# Mutating a minibinder against cyclic pyranopterin monophosphate synthase

The target is bacterial cyclic pyranopterin monophosphate synthase.

Target sequence: MSNKLTHLDNQGHAHMVDVSDKDMTKRTARAQAIIEMKADTLVKIIEGGLPKGDVLATARIAGIQAAKKTSDLIPLCHPLMLTKVSVDITVLSETQIQVLCSCSLKGKTGVEMEALTGASVAALTLYDMCKAVDKGMVIKNVSLLEKQGGKSGDWLATEYKTD

Starting binder, a 72-residue minibinder: SETPKEKKRRLAHMIVKTAFAFLREAERRGLTRAQLRAKFAGLKAELRRRGDDELIPVADLLERNVMKQYSN

Predicted starting complex, target first:
Amino acid sequence: MSNKLTHLDNQGHAHMVDVSDKDMTKRTARAQAIIEMKADTLVKIIEGGLPKGDVLATARIAGIQAAKKTSDLIPLCHPLMLTKVSVDITVLSETQIQVLCSCSLKGKTGVEMEALTGASVAALTLYDMCKAVDKGMVIKNVSLLEKQGGKSGDWLATEYKTD
Amino acid sequence: SETPKEKKRRLAHMIVKTAFAFLREAERRGLTRAQLRAKFAGLKAELRRRGDDELIPVADLLERNVMKQYSN
């Protein structure tokens, strides 16, 4: 693993990493966002999440679109042609919802930022759609859960295994 | 006095609480996955008996979520 800050050049200035010599390989990543809310808010979301719920579907679509637009939002990320993006929204407890974003491609760089961005924007969209009833919703955890592929190999978050 | 919407919300609250109570009991007692699924089957049977079939999708959602979290 590199101990160098790869987004800094020899003068310590931000730059995009040159990936021109890297191999085209399969790369995947999965990230989460956990949202805390009032129990009544969660129930309102689930009622709308019955077969035709708009709130959950809207948040899922927003996350998928954001993952595909990550380089527009995160300045030093390369534009990528993702081959798969999924956003899954899961009830974790009486007061918590988890957004999971999974991204895959065959390419020269990993997709960790795409997964993180997708999870984050889906969570923000959920907040926006529910803020009239619960301004106190909190996006608590935005974190990488796992990644696969590339020279650095596979990675799995320790806290993910133990929770 | 209770509207259909209010009833659905109240029952959805009950289902959420019940689902996570099943998970906590399963974790505490070391239930098998089949025993935990049987608790959800019981909940769904009760909902059907009461004529509250519109809530079955909520129970199904929570069963899937709870079974994903249960490690046994």

The structures here were computed, not measured, so every effect on binding is a prediction too.

## Round 1: D52→E

D52 sat in a binder loop, with no lasting contact with the target. The predicted effect of D52→E on binding was essentially nil, and the starting design remained the current lead. Glutamate kept the negative charge and added one methylene, but still did not engage the target.

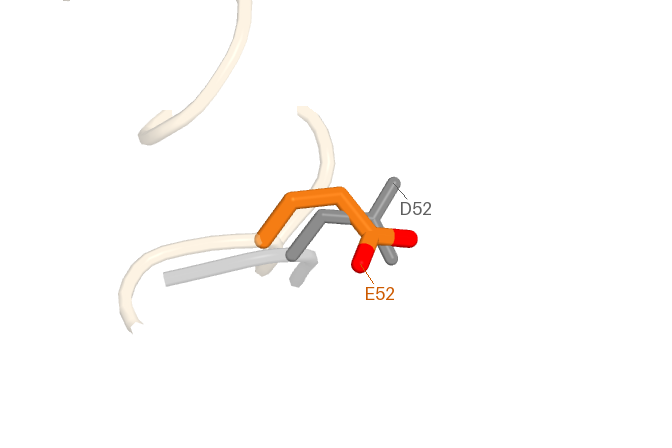
D52→E, with no target residue near enough to draw; in the close-ups, the old side chain is gray, the new one orange and target residues blue. Dashes in these pictures mark polar contacts in a single prediction; only those that persist from model to model count as bonds in the text.

## Round 2: K7→R

K7, on the binder's first helix, also had no regular partner on the target. With K7→R, predicted affinity stayed about where it was, so the mutation was not kept. Arginine offers more hydrogen bond donors than lysine, but it found nothing on the target to use them on.

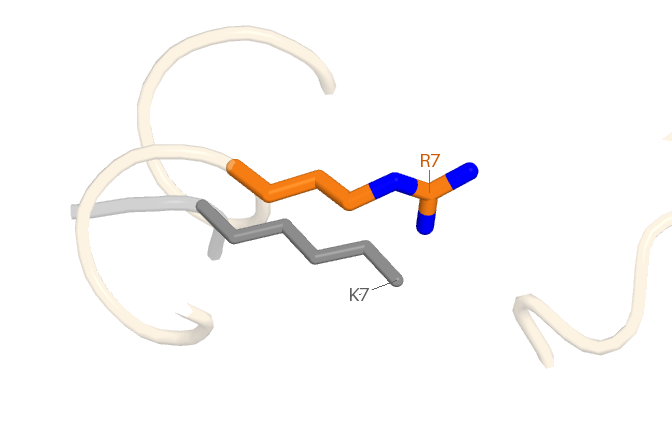
K7→R, with no target residue close enough to show.

## Round 3: L61→E

L61, on the binder's third helix, rested against I46 in a target helix. Introducing L61→E brought a decline in predicted binding, and leucine stayed. The glutamate only grazed I46. The likely cost was trading a hydrophobic contact for a carboxylate, which prefers water and gets no compensation from an isoleucine.

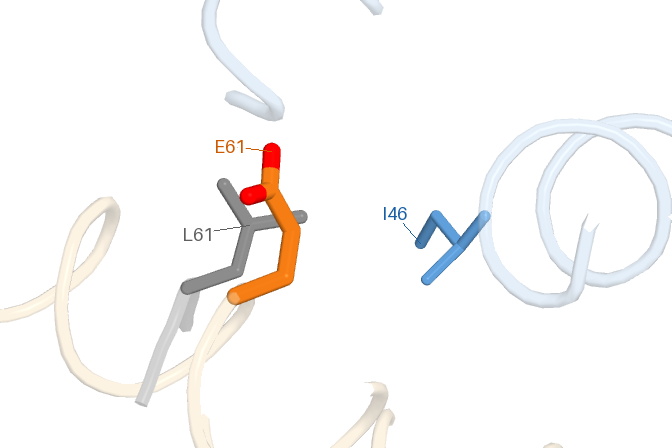
L61→E beside the target's I46.

## Round 4: K17→N

K17, on the first helix, lay against E94 in a target loop. The K17→N variant was predicted to be a better binder than the starting design and became the current lead.

The shorter, neutral asparagine hardly reached E94. You might have expected a lysine beside a glutamate to be worth keeping, but the pair had shown no salt bridge. The contacts did not explain the gain.

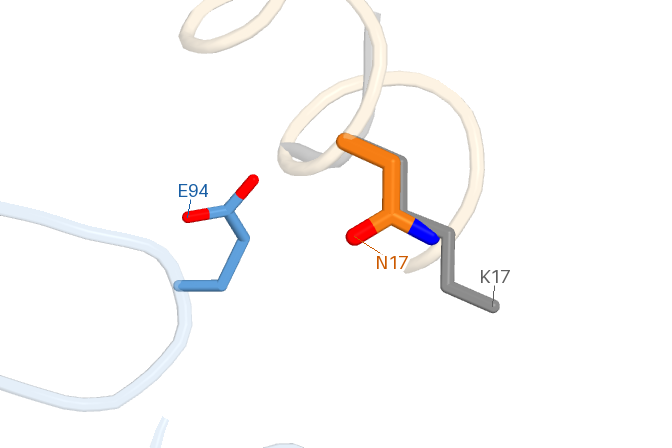
K17→N beside the target's E94.

## Round 5: N65→S

N65, on the third helix, leaned on the target strand at T90 and V91 and hydrogen bonded to the V91 backbone. N65→S made the binder more potent in the prediction, so the current lead now carried K17→N + N65→S.

Serine preserved the hydrogen bond and the contact with V91 while giving up T90. Elsewhere, the binder's L61 picked up the target's V91, its R64 formed a salt bridge with D88, and its K8 hydrogen bonded to the backbone of E47. Perhaps making the same bond with a smaller side chain let the binder settle more snugly.

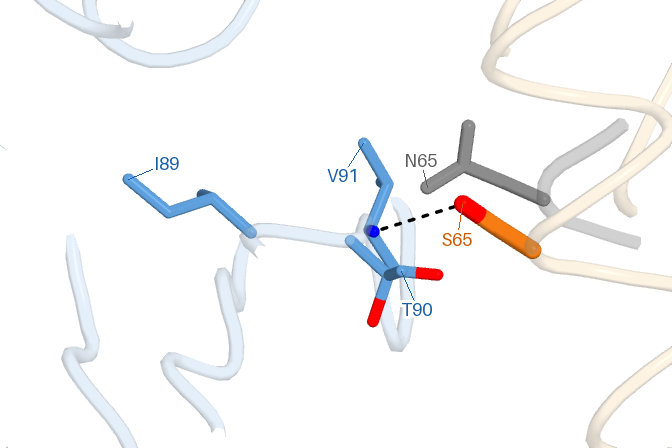
N65→S with target residues I89, T90 and V91.

## Round 6: K68→Q

K68, on the third helix, touched L100 on a target strand. K68→Q had no clear effect on computed binding and was not adopted. Glutamine only brushed T90 and L100, and the binder's R64 lost its salt bridge to D88. Neither that bridge nor the lysine's contact seemed to be essential.

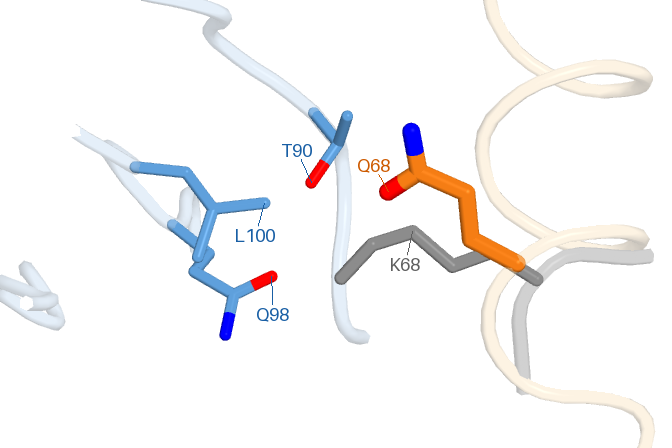
K68→Q with target residues T90, Q98 and L100.

## Round 7: H13→I

H13, on the first helix, hydrogen bonded to the target's D40 and nestled against D40 and V43. With H13→I, predicted affinity fell sharply, and the current lead kept its histidine.

The variant could not be placed reliably on the target, so there were no new contacts to interpret. Isoleucine has no side-chain hydrogen bond donor, and its branched shape is quite unlike a flat imidazole ring. Either difference could have mattered on this partly polar patch.

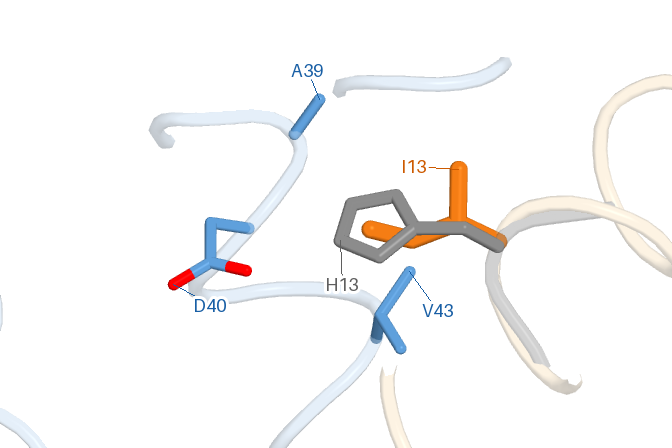
H13→I laid onto the earlier design's pose, with target residues A39, D40 and V43.

## Round 8: V16→A

V16, on the first helix, fitted against the target's L42 and E94. The V16→A substitution produced a large drop in modeled binding and was discarded.

Alanine held no consistent contact with the target. The binder's L62 gained a contact with I46, while the bridge from R64 to D88 disappeared. Removing valine's two methyl groups probably left a gap where there had been close hydrophobic packing.

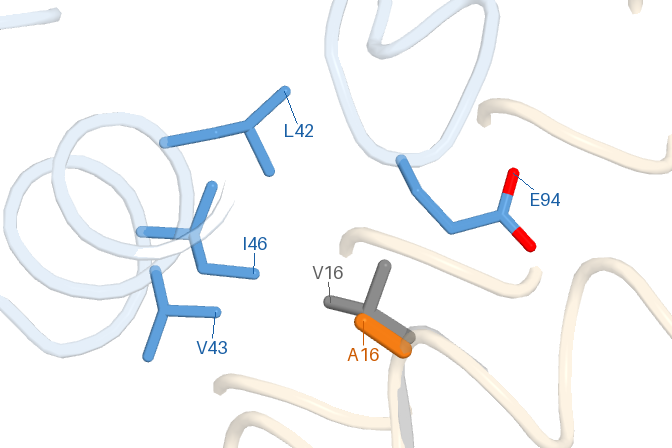
V16→A with target residues L42, V43, I46 and E94.

## Round 9: T18→I

T18 was on the first helix, with no persistent target contact. The T18→I variant was predicted to bind about as well as the current lead, which stayed unchanged.

Isoleucine did not engage the target either. The binder's K68 gained a salt bridge to D88, and its H13 lost both the hydrogen bond and the packing with D40. That this was tolerated suggested histidine's value went beyond that one bond.

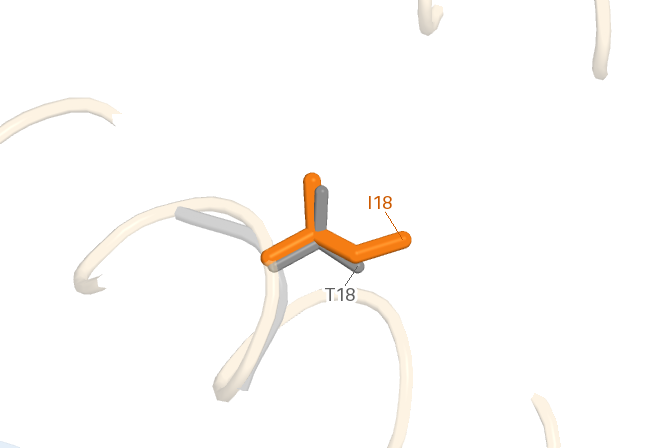
T18→I, with no target residue within drawing distance.

## Round 10: N17→R

N17, carried forward from round 4, made only glancing contact with the target's E94. N17→R left the binder about equally potent in the prediction, so asparagine stayed.

Arginine likewise just skimmed E94. The binder's K68 gained a hydrogen bond to T90, but its V16 lost contact with L42, F20 lost contact with E94, and R24 lost a salt bridge to E94. Since arginine is long and positive too, neither length nor charge alone could explain why lysine had fared worse here.

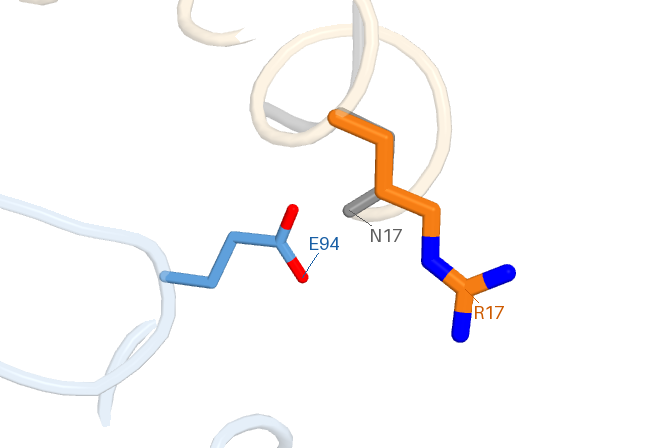
N17→R beside the target's E94.

## Round 11: Q69→A

Q69, near the end of the third helix, hydrogen bonded to the backbone of the target's V91 and L92 and lay against L92. The predicted effect of Q69→A was unfavorable, and it was dropped.

Alanine lost those interactions. The binder's S65 and K68 both came against T90, and R64 lost its bridge to D88. Exposed backbone groups on a strand make good partners for a glutamine amide, and losing that pairing was the likely penalty.

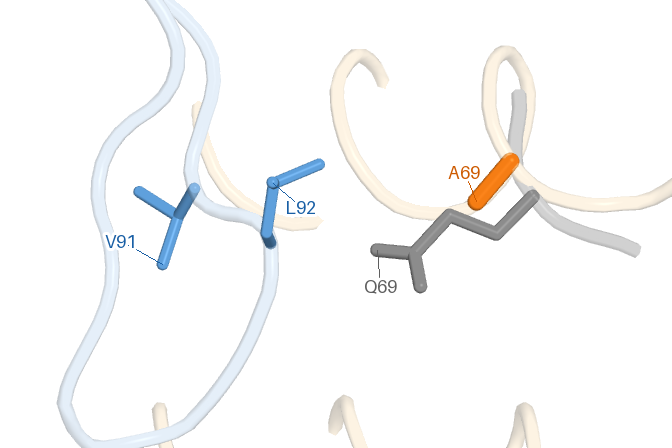
Q69→A with target residues V91 and L92.

## Round 12: V16→Y

The current lead still had V16 seated against the target's L42 and E94. With V16→Y, computed affinity fell steeply, so valine was retained.

No dependable binding pose emerged. Tyrosine's ring was plausibly too bulky for the space. Together with the alanine result, this pointed to a site with a narrow size tolerance.

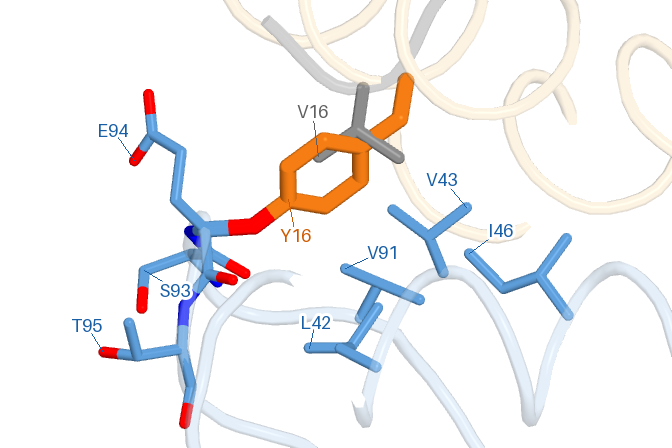
V16→Y with target residues L42, V43, I46, V91, S93, E94 and T95.

## Round 13: K5→L

K5, near the start of the first helix, made marginal contact with G49 in a target loop. Putting in K5→L weakened predicted binding, and the current lead stood.

Leucine only grazed the target's E47. Such faint contacts said little about the cause, though lysine may have offered a longer-range attraction to that glutamate.

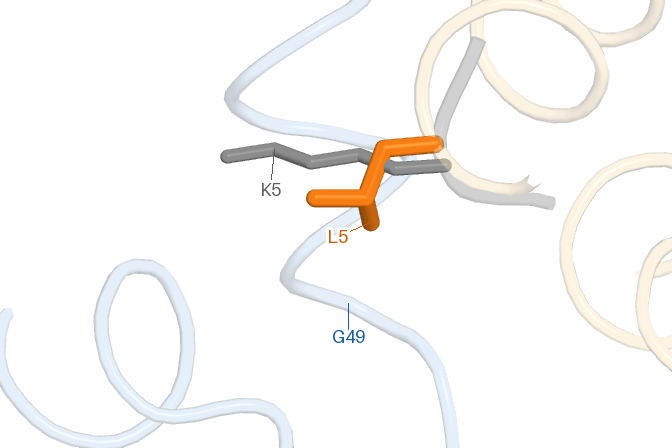
K5→L near the target's G49.

## Round 14: R64→H

R64, on the third helix, formed a salt bridge with D88 on the target strand. The R64→H variant came out about level with the current lead in predicted binding and was not carried forward.

Histidine lay against D88 and hydrogen bonded to it. The binder's K68 took up a salt bridge with D88 and its S65 gained contact with T90, while V16 lost L42. The aspartate still had polar partners, which may be why the swap was tolerated.

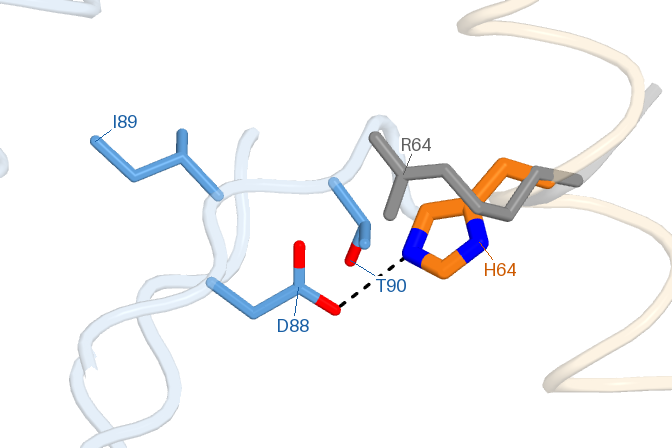
R64→H with target residues D88, I89 and T90.

## Round 15: K5→F

K5 was still in place, just within reach of the target's G49. K5→F was predicted to make the binder less potent, so lysine stayed again.

Phenylalanine found no stable contact. Both replacements had removed a positive charge and added a hydrophobic group with little to bury it against. That was a possible common cause, although the contacts could not settle it.

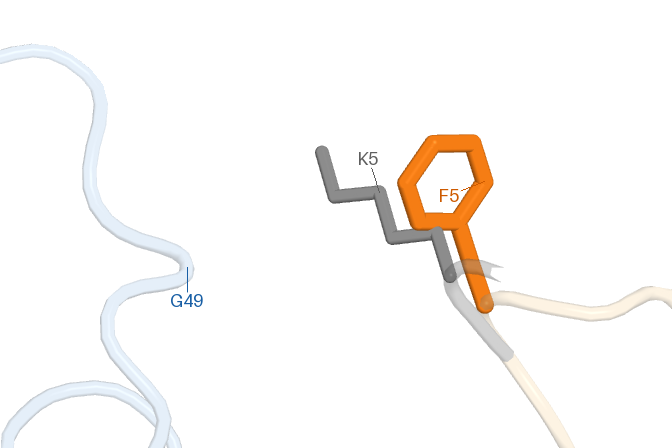
K5→F near the target's G49.

## Round 16: K8→L

K8, on the first helix, ran alongside the target's E47 and hydrogen bonded to its backbone. K8→L had an unfavorable effect on modeled binding and was set aside.

Leucine kept only a faint contact with E47, and the bridge from the binder's R64 to D88 was lost as well. Lysine's reach and terminal amine probably suited this acidic helix end, where a leucine side chain could offer neither charge nor a hydrogen bond.

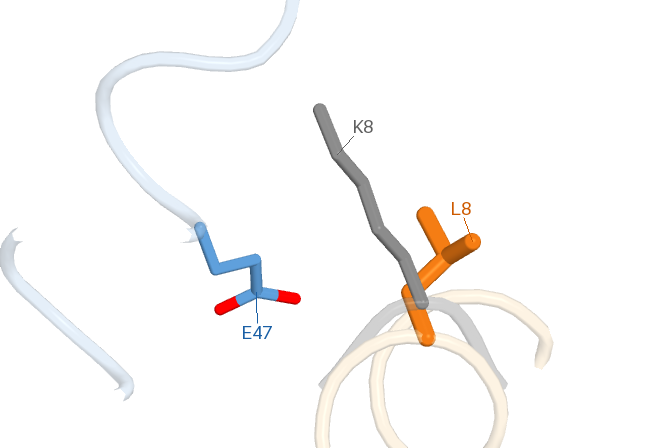
K8→L beside the target's E47.

## Round 17: D52→H

D52 remained in its binder loop, without a steady partner on the target. With D52→H, expected affinity held roughly level, and the current lead was unchanged. Histidine stayed out of contact, as glutamate had, so binding appeared insensitive to whether this position was acidic.

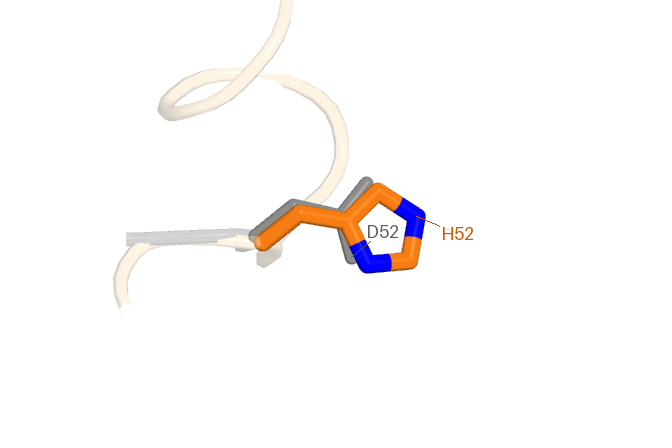
D52→H, with no target residue near enough to appear.

## Round 18: F20→R

F20, on the first helix, covered the target's V91, L92, S93 and E94. Introducing F20→R caused a large decline in predicted binding, and phenylalanine was kept.

The modeling gave no trustworthy pose for this variant. A broad nonpolar ring presumably suited the stretch where the strand runs into the loop. A flexible, charged arginine would struggle to replace that packing, even with E94 nearby.

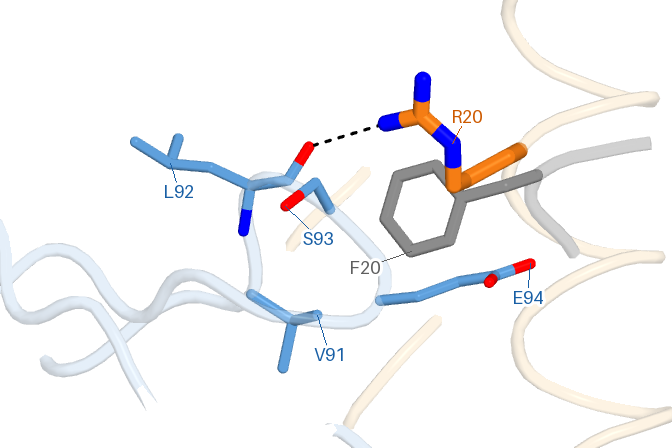
F20→R with target residues V91, L92, S93 and E94.

## The final design and what the target wants

The best design overall was K17→N + N65→S. It had a confidently modeled interface and was predicted to bind far better than the start.

Final binder: SETPKEKKRRLAHMIVNTAFAFLREAERRGLTRAQLRAKFAGLKAELRRRGDDELIPVADLLERSVMKQYSN

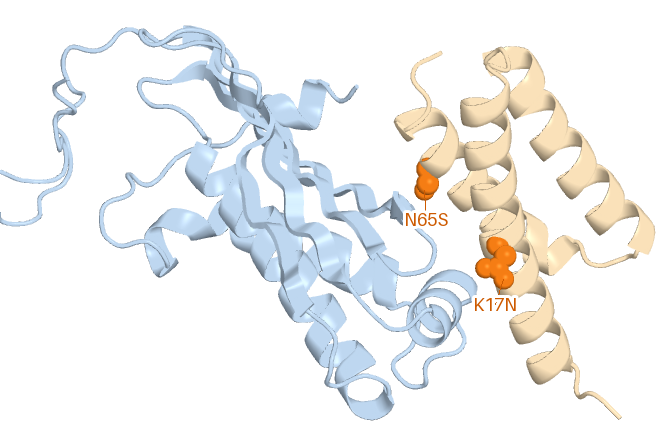
The whole final complex, with the target in pale blue, the binder in pale orange and the side chains that differ from the start as orange spheres.

The predictions favored keeping three residues on the binder's first helix above all: H13 against the target's D40 and V43, a valine-sized hydrophobe at 16 against L42 and E94, and the aromatic F20 over V91 to E94. On the third helix, they favored a hydrophobic L61 against I46 and V91, a small hydrogen-bonding serine at 65 facing the V91 backbone, and Q69's amide reaching the backbone of V91 and L92.

Around that core, lysine was preferred at binder positions 5 and 8, near the target's E47 and G49, and asparagine or arginine was preferred to lysine at 17. Positions 7, 18, 52, 64 and 68 tolerated the mutations tried. The binder's R9, A12, R24, V58 and L62 also contacted the target but were never mutated, so their importance remained open.

For predicted binding, the things to avoid were charges at the hydrophobic positions 20 and 61, a much smaller or larger residue at 16, isoleucine at 13, trimming away the amide at 69, and hydrophobic replacements for K5 or K8.